# Tuning a minibinder against gas vesicle protein K

The binder covers a helical surface of gas vesicle protein K from *Streptomyces* sp., where a stretch of leucine, valine and methionine side chains lies among glutamates and arginines.

Target sequence: MTTQRRKVELDPDTVERDLARLVLTVVELLRQLMERQALRRVEGGDLTEEQEERIGLTLMLLEDRMELLRTRFGLEPEDLNLDLGPLGPLL

The 69-residue starting minibinder: NPDRETGRGYLRYLREIYPPEDDDPPPIDDAEDDRIMQSIAAFLIRFARKNGMHEIAEVLQMMYDVLGW

Modelled complex:
Amino acid sequence: MTTQRRKVELDPDTVERDLARLVLTVVELLRQLMERQALRRVEGGDLTEEQEERIGLTLMLLEDRMELLRTRFGLEPEDLNLDLGPLGPLL
Amino acid sequence: NPDRETGRGYLRYLREIYPPEDDDPPPIDDAEDDRIMQSIAAFLIRFARKNGMHEIAEVLQMMYDVLGW
């Protein structure tokens, strides 16, 4: 008999999960925007190879951390495809 | 050697996902875009910490640091 590794999966914490899902969606959008900005800085040619390596490593770590968080909250990558169109010119 | 062995390899991978447009000049308001993104990140960090989402806040803090904000 395996140990009790499972967490409580009852719906009493649905509100917390929904909030985390919303925040993760916004964080993922921001992460993609930051990746585009980092690429523009790299392609601008102002960075040394060492600076490029540091940026790339950090972005890669961020993607890994984001994947862990999505998995922890039971989200798939396609779950973050939720009508991001609402974020038109909010900025 | 997969693209995930080095940071520069990961940047090469990102370049395939976000290819530059051939005729795109740099955005005119790069500084404004940075200020907007910085403000959003700062807000989300505060929001995540205030709501006990510490792992999310840590990820956001890493993003914040990457761009020198």
């Amino acid at each position: 008999m395996t140990t009790q590794r499972r967490k409580v999966e009852l719906d009493p914490d649905t509100v917390e999960r929904d909030l985390a899902r919303l925040v993760l969606t916004v964080v993922e959008l921001l992460r993609q925007l930051m990746e585009r900005q980092a690429l523009r800085r790299v392609e601008g040619g102002d960075l040394t190879e060492e600076q490029e390596e540091r940026i790339g490593l950090t972005l890669m770590l961020l993607e890994d951390r984001m994947e862990l968080l999505r998995t922890r909250f039971g989200l798939e990558p396609e779950d973050l495809n939720l009508d991001l169109g609402p974020l038109g010119p909010l900025l | 050697n997969p693209d995930r062995e080095t940071g520069r390899g990961y940047l090469r991978y990102l370049r395939e996902i976000y290819p530059p447009e051939d005729d795109d000049p740099p955005p005119i308001d790069d500084a404004e875009d940075d200020r907007i993104m910085q403000s959003i990140a700062a807000f989300l960090i505060r929001f995540a910490r205030k709501n006990g989402m510490h792992e999310i806040a840590e990820v956001l803090q890493m993003m914040y640091d990457v761009l020198g904000w």

All structures and binding outcomes here come from computation rather than measurement. Each variant is compared with the parent sequence, meaning the best design so far, and every substitution is in the binder.

## 1. Tyr18Ile + Val66Ala

Problem: What happens to binding when the binder carries Tyr18Ile + Val66Ala?

Solution: Predicted binding stays level, so the parent sequence stands. Loop residue Tyr18 hydrogen-bonds to target Glu35 and rests against Arg36 and Leu39, whereas isoleucine keeps only Leu39. In the binder's third helix, the smaller Ala66 still reaches target Thr58.

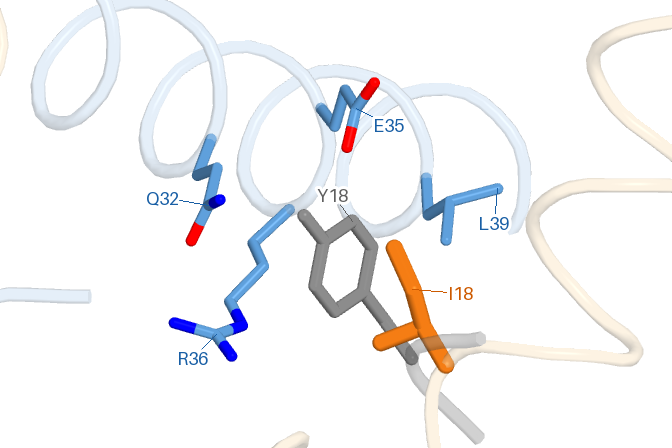
Tyr18Ile, with the old side chain in gray, the new one in orange, and target Gln32, Glu35, Arg36 and Leu39 in blue. The close-ups each come from a single predicted structure, whose polar contacts are dashed; the discussion ignores those that don't recur across predictions.

## 2. Asp22Glu

Problem: Does Asp22Glu reduce affinity for the target?

Solution: No, computed affinity is about the same, and the substitution is set aside. Neither acid holds a lasting target contact from this loop position, which may explain why extra length matters little.

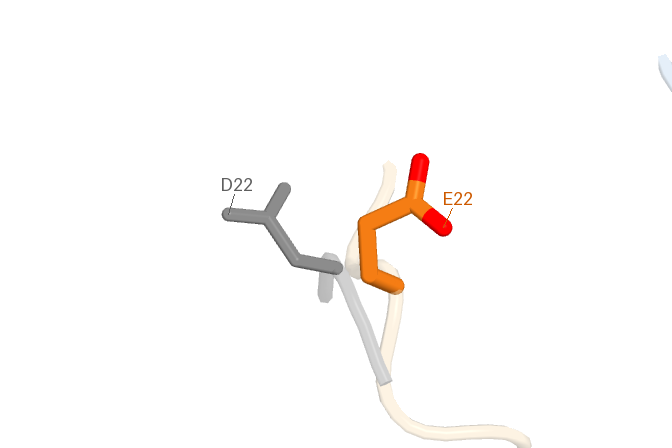
Asp22Glu, with no target residue near enough to draw.

## 3. Arg8Asn + Tyr10Ile + Met62Tyr

Problem: Does Arg8Asn + Tyr10Ile + Met62Tyr affect binding at all?

Solution: Yes, it greatly weakens predicted binding and is dropped. In the parent sequence, Arg8 forms salt bridges with target Glu49 and Glu52, Tyr10 hydrogen-bonds to target Glu35 and Glu63, and Met62 lies against target Leu61 and Leu62. The variant cannot be placed reliably on the target, so its contacts are unknown, and no single substitution can be blamed.

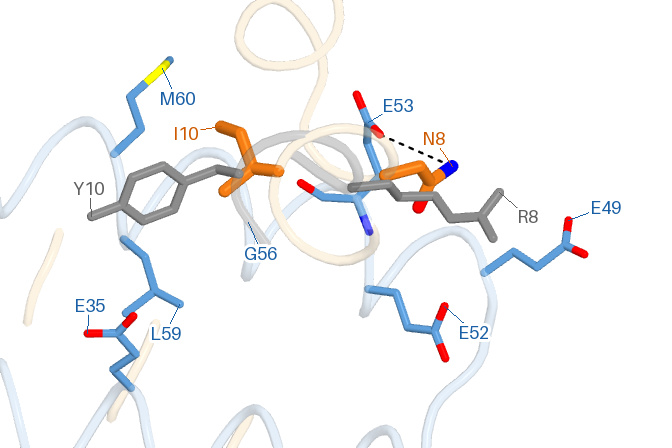
Arg8Asn + Tyr10Ile, with target residues including Glu35, Glu49, Glu52 and Met60.

## 4. Glu58Asp

Problem: After Glu58Asp, does the binder hold the target more or less avidly?

Solution: Apparently neither; modelled binding is unchanged, and the parent sequence stays. Both acids sit in the third helix without steadily engaging the target, so shortening the side chain probably sacrifices little.

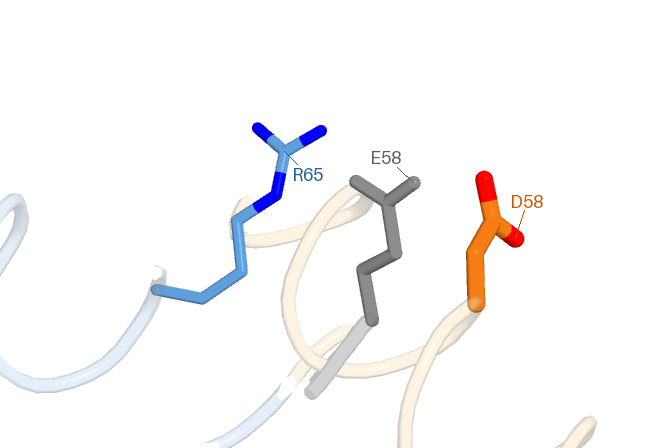
Glu58Asp beside target Arg65.

## 5. Asp23Val + Asn51Arg

Problem: How does binding respond to Asp23Val + Asn51Arg?

Solution: It is predicted to improve, and this variant becomes the parent sequence. In the binder's loop, Asp23 has no stable partner, while valine nestles against target Leu39 and Arg40. In the second helix, Asn51 only grazes target Leu19, while the longer, positive arginine lies against it and pairs with target Glu16. Either substitution could supply the gain.

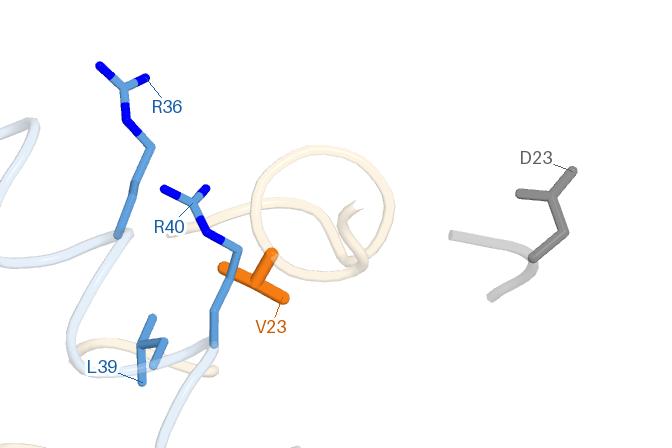
Asp23Val near target Arg36, Leu39 and Arg40, with the old binder laid onto the new pose.

## 6. Arg8His + Val23Arg + Pro25Glu

Problem: Does Arg8His + Val23Arg + Pro25Glu lower affinity?

Solution: No, predicted affinity holds, and the parent sequence is retained. Binder His8 trades arginine's salt bridges for hydrogen bonds to target Glu52 and Glu53. Binder Arg23 keeps target Leu39 and pairs with Glu43 but leaves Arg40, which binder Glu25 now meets more fully than proline does. The bridge from binder Arg51 to target Glu16 disappears, so gains and losses may cancel.

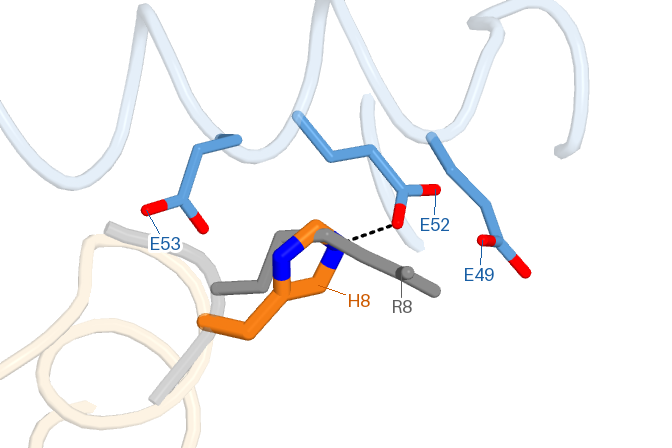
Arg8His with target Glu49, Glu52 and Glu53.

## 7. Phe47Leu + Glu58Gln

Problem: Does Phe47Leu + Glu58Gln make any difference to binding?

Solution: Yes, computed binding weakens, and the pair is discarded. The ring of binder Phe47 covers target Leu19 and Val23, whereas leucine merely brushes the latter. Binder position 58 loses only a marginal contact with target Arg65. Reduced hydrophobic burial is a plausible cause, though the substitutions are not tested separately.

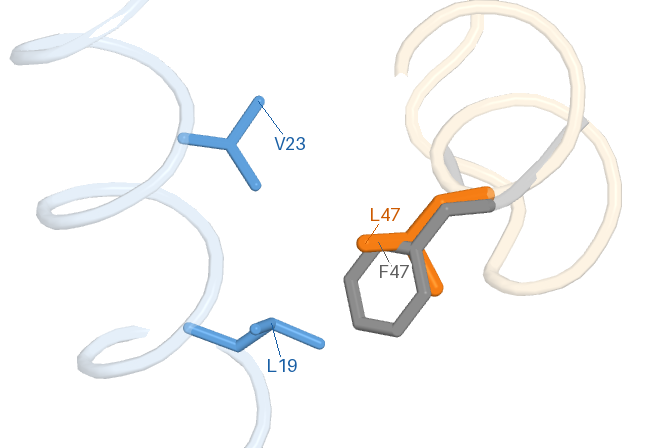
Phe47Leu with target Leu19 and Val23.

## 8. Arg4Trp + Tyr10Asn + Met62Val

Problem: With Arg4Trp + Tyr10Asn + Met62Val, is binding more or less avid?

Solution: Far less avid, the prediction suggests, so none is kept. Binder Trp4 loses arginine's salt bridges to target Glu63 and Asp64 and its contact with Met60. Binder Asn10 hydrogen-bonds to the backbone of target Gly56 but gives up tyrosine's contacts with Glu35 and Leu59. Binder Val62 retains target Leu62 but not Leu61. Lost charge pairing and shorter reach may both contribute.

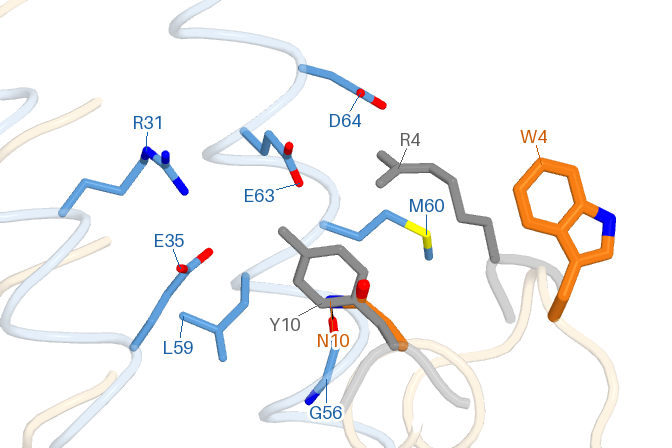
Arg4Trp + Tyr10Asn, with target residues including Glu35, Gly56, Met60, Glu63 and Asp64.

## 9. Gly7Tyr + Tyr18Asn

Problem: What becomes of binding with Gly7Tyr + Tyr18Asn?

Solution: It is expected to deteriorate, so the parent sequence stands. Binder Gly7 makes a backbone hydrogen bond to target Glu53, while tyrosine instead leans on target Leu57 and Met60. Its bulk may displace binder Arg4, which loses Met60 and its salt bridges. Binder Asn18 keeps only target Leu39 among tyrosine's partners and may share the blame.

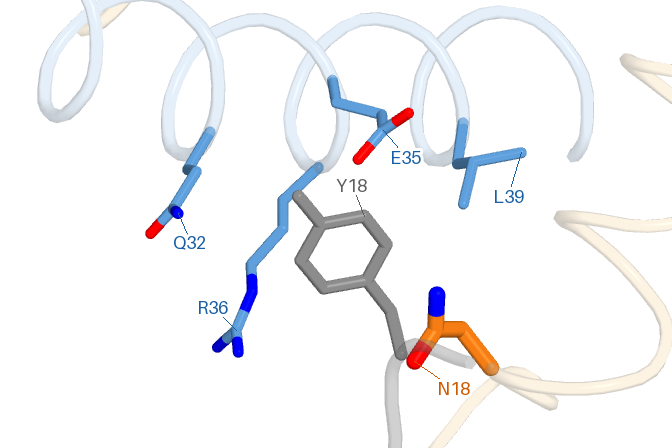
Tyr18Asn with target Gln32, Glu35, Arg36 and Leu39.

## 10. Thr6Arg

Problem: Does Thr6Arg cost the binder affinity?

Solution: Yes, predicted affinity falls, and threonine stays. Binder Thr6 skims target Glu53, Leu57 and Met60, while arginine gains a backbone hydrogen bond to Glu53. However, binder Arg4 again lets go of target Met60, Glu63 and Asp64, suggesting that the new bond comes at the expense of a better arrangement.

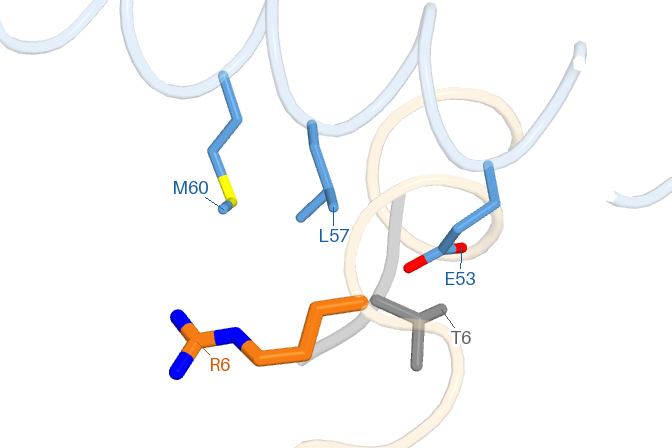
Thr6Arg with target Glu53, Leu57 and Met60.

## 11. Arg51His

Problem: Does Arg51His do anything to binding?

Solution: Yes, it weakens modelled binding, so arginine remains. Binder Arg51 pairs with target Glu16 and rests on Leu19, while the shorter, mostly uncharged histidine hardly reaches either. Variant 6 loses that salt bridge without a net penalty, so reduced packing or losses elsewhere, such as binder Asp34 releasing target Arg41, probably contribute.

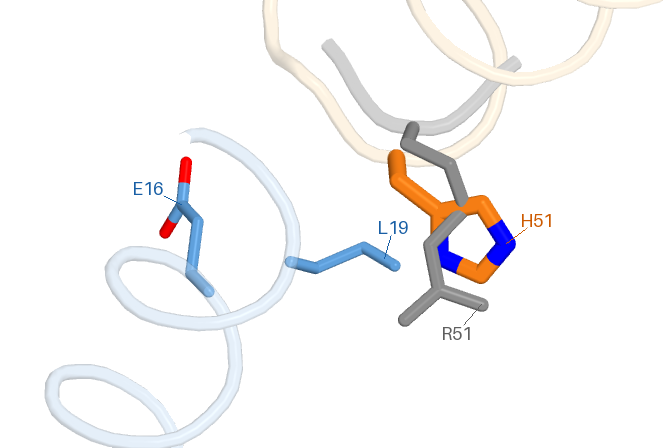
Arg51His with target Glu16 and Leu19.

## 12. Tyr18Ile + Asp22Glu + Trp69Ile

Problem: After Tyr18Ile + Asp22Glu + Trp69Ile, is the target bound more or less avidly?

Solution: More avidly, by prediction, and all three enter the parent sequence. Binder Ile18 loses the hydrogen bond to target Glu35 but still touches Arg36 and Leu39, while the longer binder Glu22 adds a salt bridge to that arginine. At the binder's tail, Trp69 contacts target Gln37, Ala38, Arg41 and Ile55, whereas isoleucine settles against Gln51, Arg54 and Ile55. The first two substitutions appear in neutral variants of an earlier parent sequence, which hints at a role for Ile69 without isolating it.

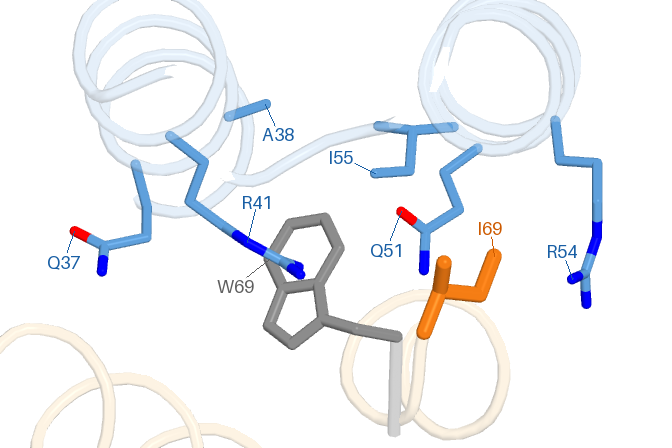
Trp69Ile with target Gln37, Ala38, Arg41, Gln51, Arg54 and Ile55.

## 13. Leu14Val + Glu55Asn + Ile69Ser

Problem: What does Leu14Val + Glu55Asn + Ile69Ser do to binding?

Solution: Computed binding stays level, and the variant is not adopted. Binder Val14 preserves leucine's contacts with target Glu35 and Leu39, and binder Asn55 swaps a salt bridge to target Arg72 for a hydrogen bond. Binder Ser69 loses isoleucine's packing, which cautions against crediting the previous gain to the tail alone.

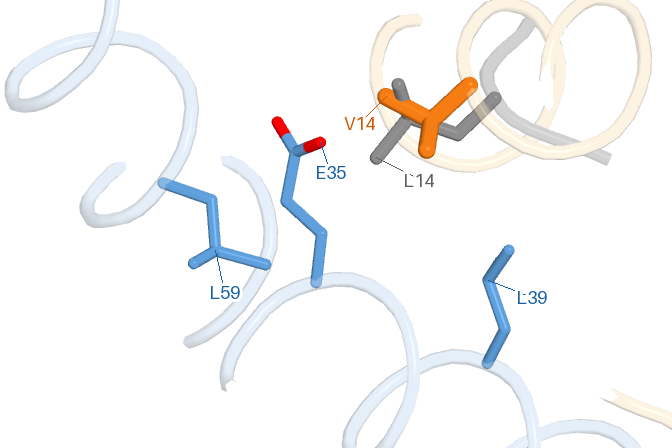
Leu14Val with target Glu35, Leu39 and Leu59.

## 14. Asp33Glu

Problem: Does Asp33Glu reduce affinity?

Solution: No, it raises predicted affinity and is carried forward. From the binder's second helix, Asp33 scarcely reaches target Gln37. Glutamate lies against that residue, hydrogen-bonds to it and forms a salt bridge with target Arg40. The extra methylene appears to bring the same charge within range of its partners.

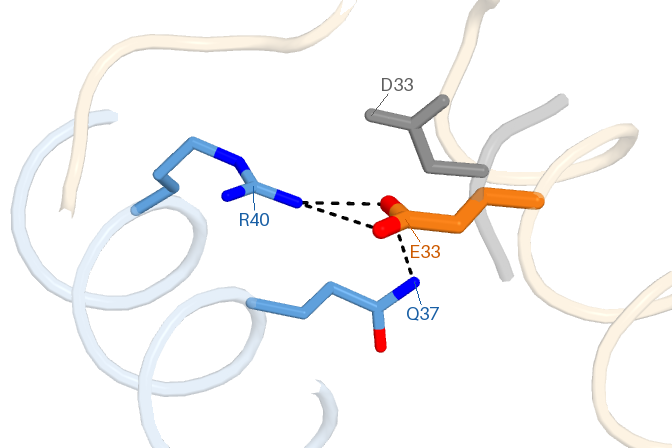
Asp33Glu with target Gln37 and Arg40.

## 15. Asp34Ser

Problem: Does Asp34Ser change binding at all?

Solution: Yes, it strengthens modelled binding and joins the parent sequence. Both residues hydrogen-bond to target Gln37, so the direct contact does not explain the gain. Removing a charge beside binder Asp30 and Glu33 may ease repulsion. Elsewhere, Asp30 gains a salt bridge to target Arg40, and binder Tyr10 a hydrogen bond to target Glu35.

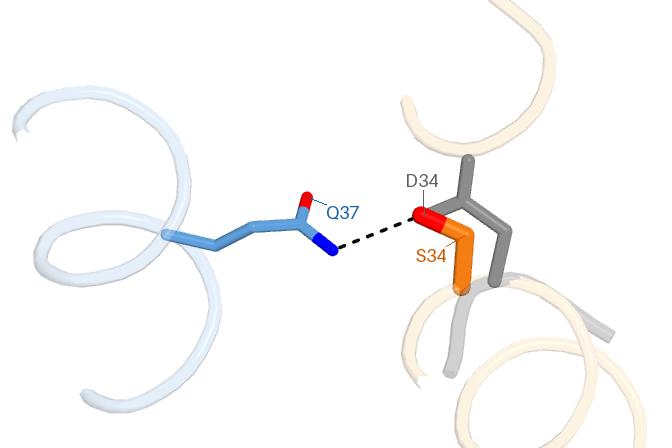
Asp34Ser beside target Gln37.

## 16. Arg15Leu

Problem: Does Arg15Leu make binding more or less avid?

Solution: Less avid, according to the prediction, so arginine is retained. Binder Arg15 only brushes target Leu39, Val42 and Glu43, while leucine presses against Leu39 and Glu43. A wholly nonpolar side chain may be a poor neighbor for that acid, despite the added contact.

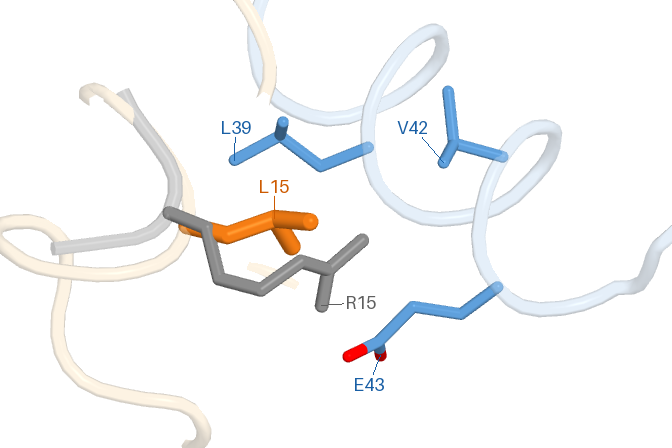
Arg15Leu with target Leu39, Val42 and Glu43.

## 17. Glu22Asp + Val23Ala

Problem: How does binding fare with Glu22Asp + Val23Ala?

Solution: It is expected to stay level, leaving the parent sequence in place. Shortening binder residue 22 removes its salt bridge to target Arg36, and shortening residue 23 removes its packing against target Leu39 and Arg40. These loop contacts seem dispensable in this setting.

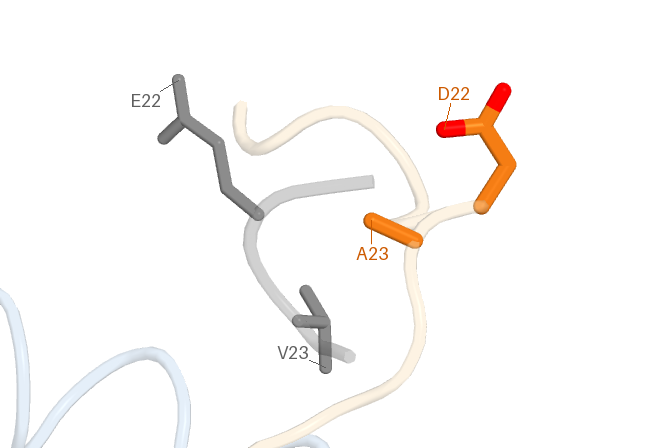
Glu22Asp + Val23Ala, with the old binder laid onto the new pose and no target residue near enough to draw.

## 18. Arg15Tyr

Problem: Does Arg15Tyr diminish affinity?

Solution: No, computed affinity is about the same, and the parent sequence stands. Tyrosine lies against target Glu43, which arginine only skims. Positive charge therefore seems unnecessary here, and tyrosine's hydroxyl may suit the acid in a way leucine cannot.

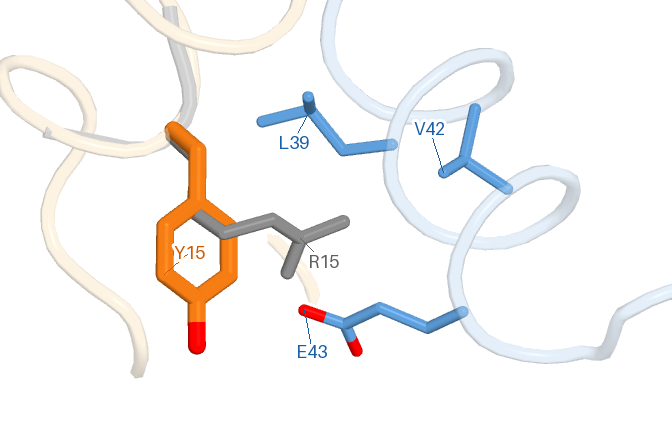
Arg15Tyr with target Leu39, Val42 and Glu43.

## What this target wants from a binder

The best design is variant 15, predicted to bind far better than the start. It carries Tyr18Ile + Asp22Glu + Asp23Val + Asp33Glu + Asp34Ser + Asn51Arg + Trp69Ile, and its interface is modelled with confidence.

Final sequence: NPDRETGRGYLRYLREIIPPEEVDPPPIDDAEESRIMQSIAAFLIRFARKRGMHEIAEVLQMMYDVLGI

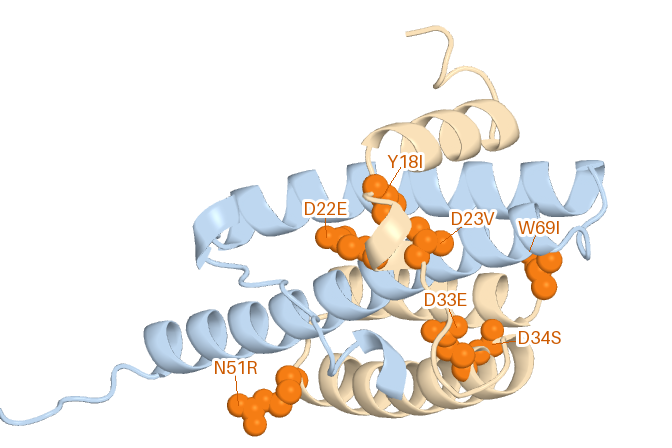
The final complex, with the target pale blue, the binder pale orange and side chains that differ from the start as orange spheres.

The predictions favor a hydrophobic center, with binder Met37, Phe47, Leu60, Met62 and Met63 covering target residues such as Leu19, Val23, Val27, Met34 and Leu62. Of those binder positions, only 47 and 62 are varied, always alongside other substitutions and always with weaker predicted binding.

Around that center, they favor polar side chains long enough to reach their partners: binder Arg4 for target Glu63 and Asp64, binder Tyr10 for target Glu35, binder Arg51 for target Glu16 and Leu19, and binder Glu33 for target Gln37 and Arg40. Beside Glu33, neutral serine is preferred to aspartate at position 34. Binder position 8 seems to accept arginine or histidine, and position 15 arginine or tyrosine, while loop positions 22, 23 and 69 are more forgiving.

The predictions argue against leucine at binder position 15, histidine at 51, and bulky residues at 6 or 7 that may pull Arg4 away from its acidic partners.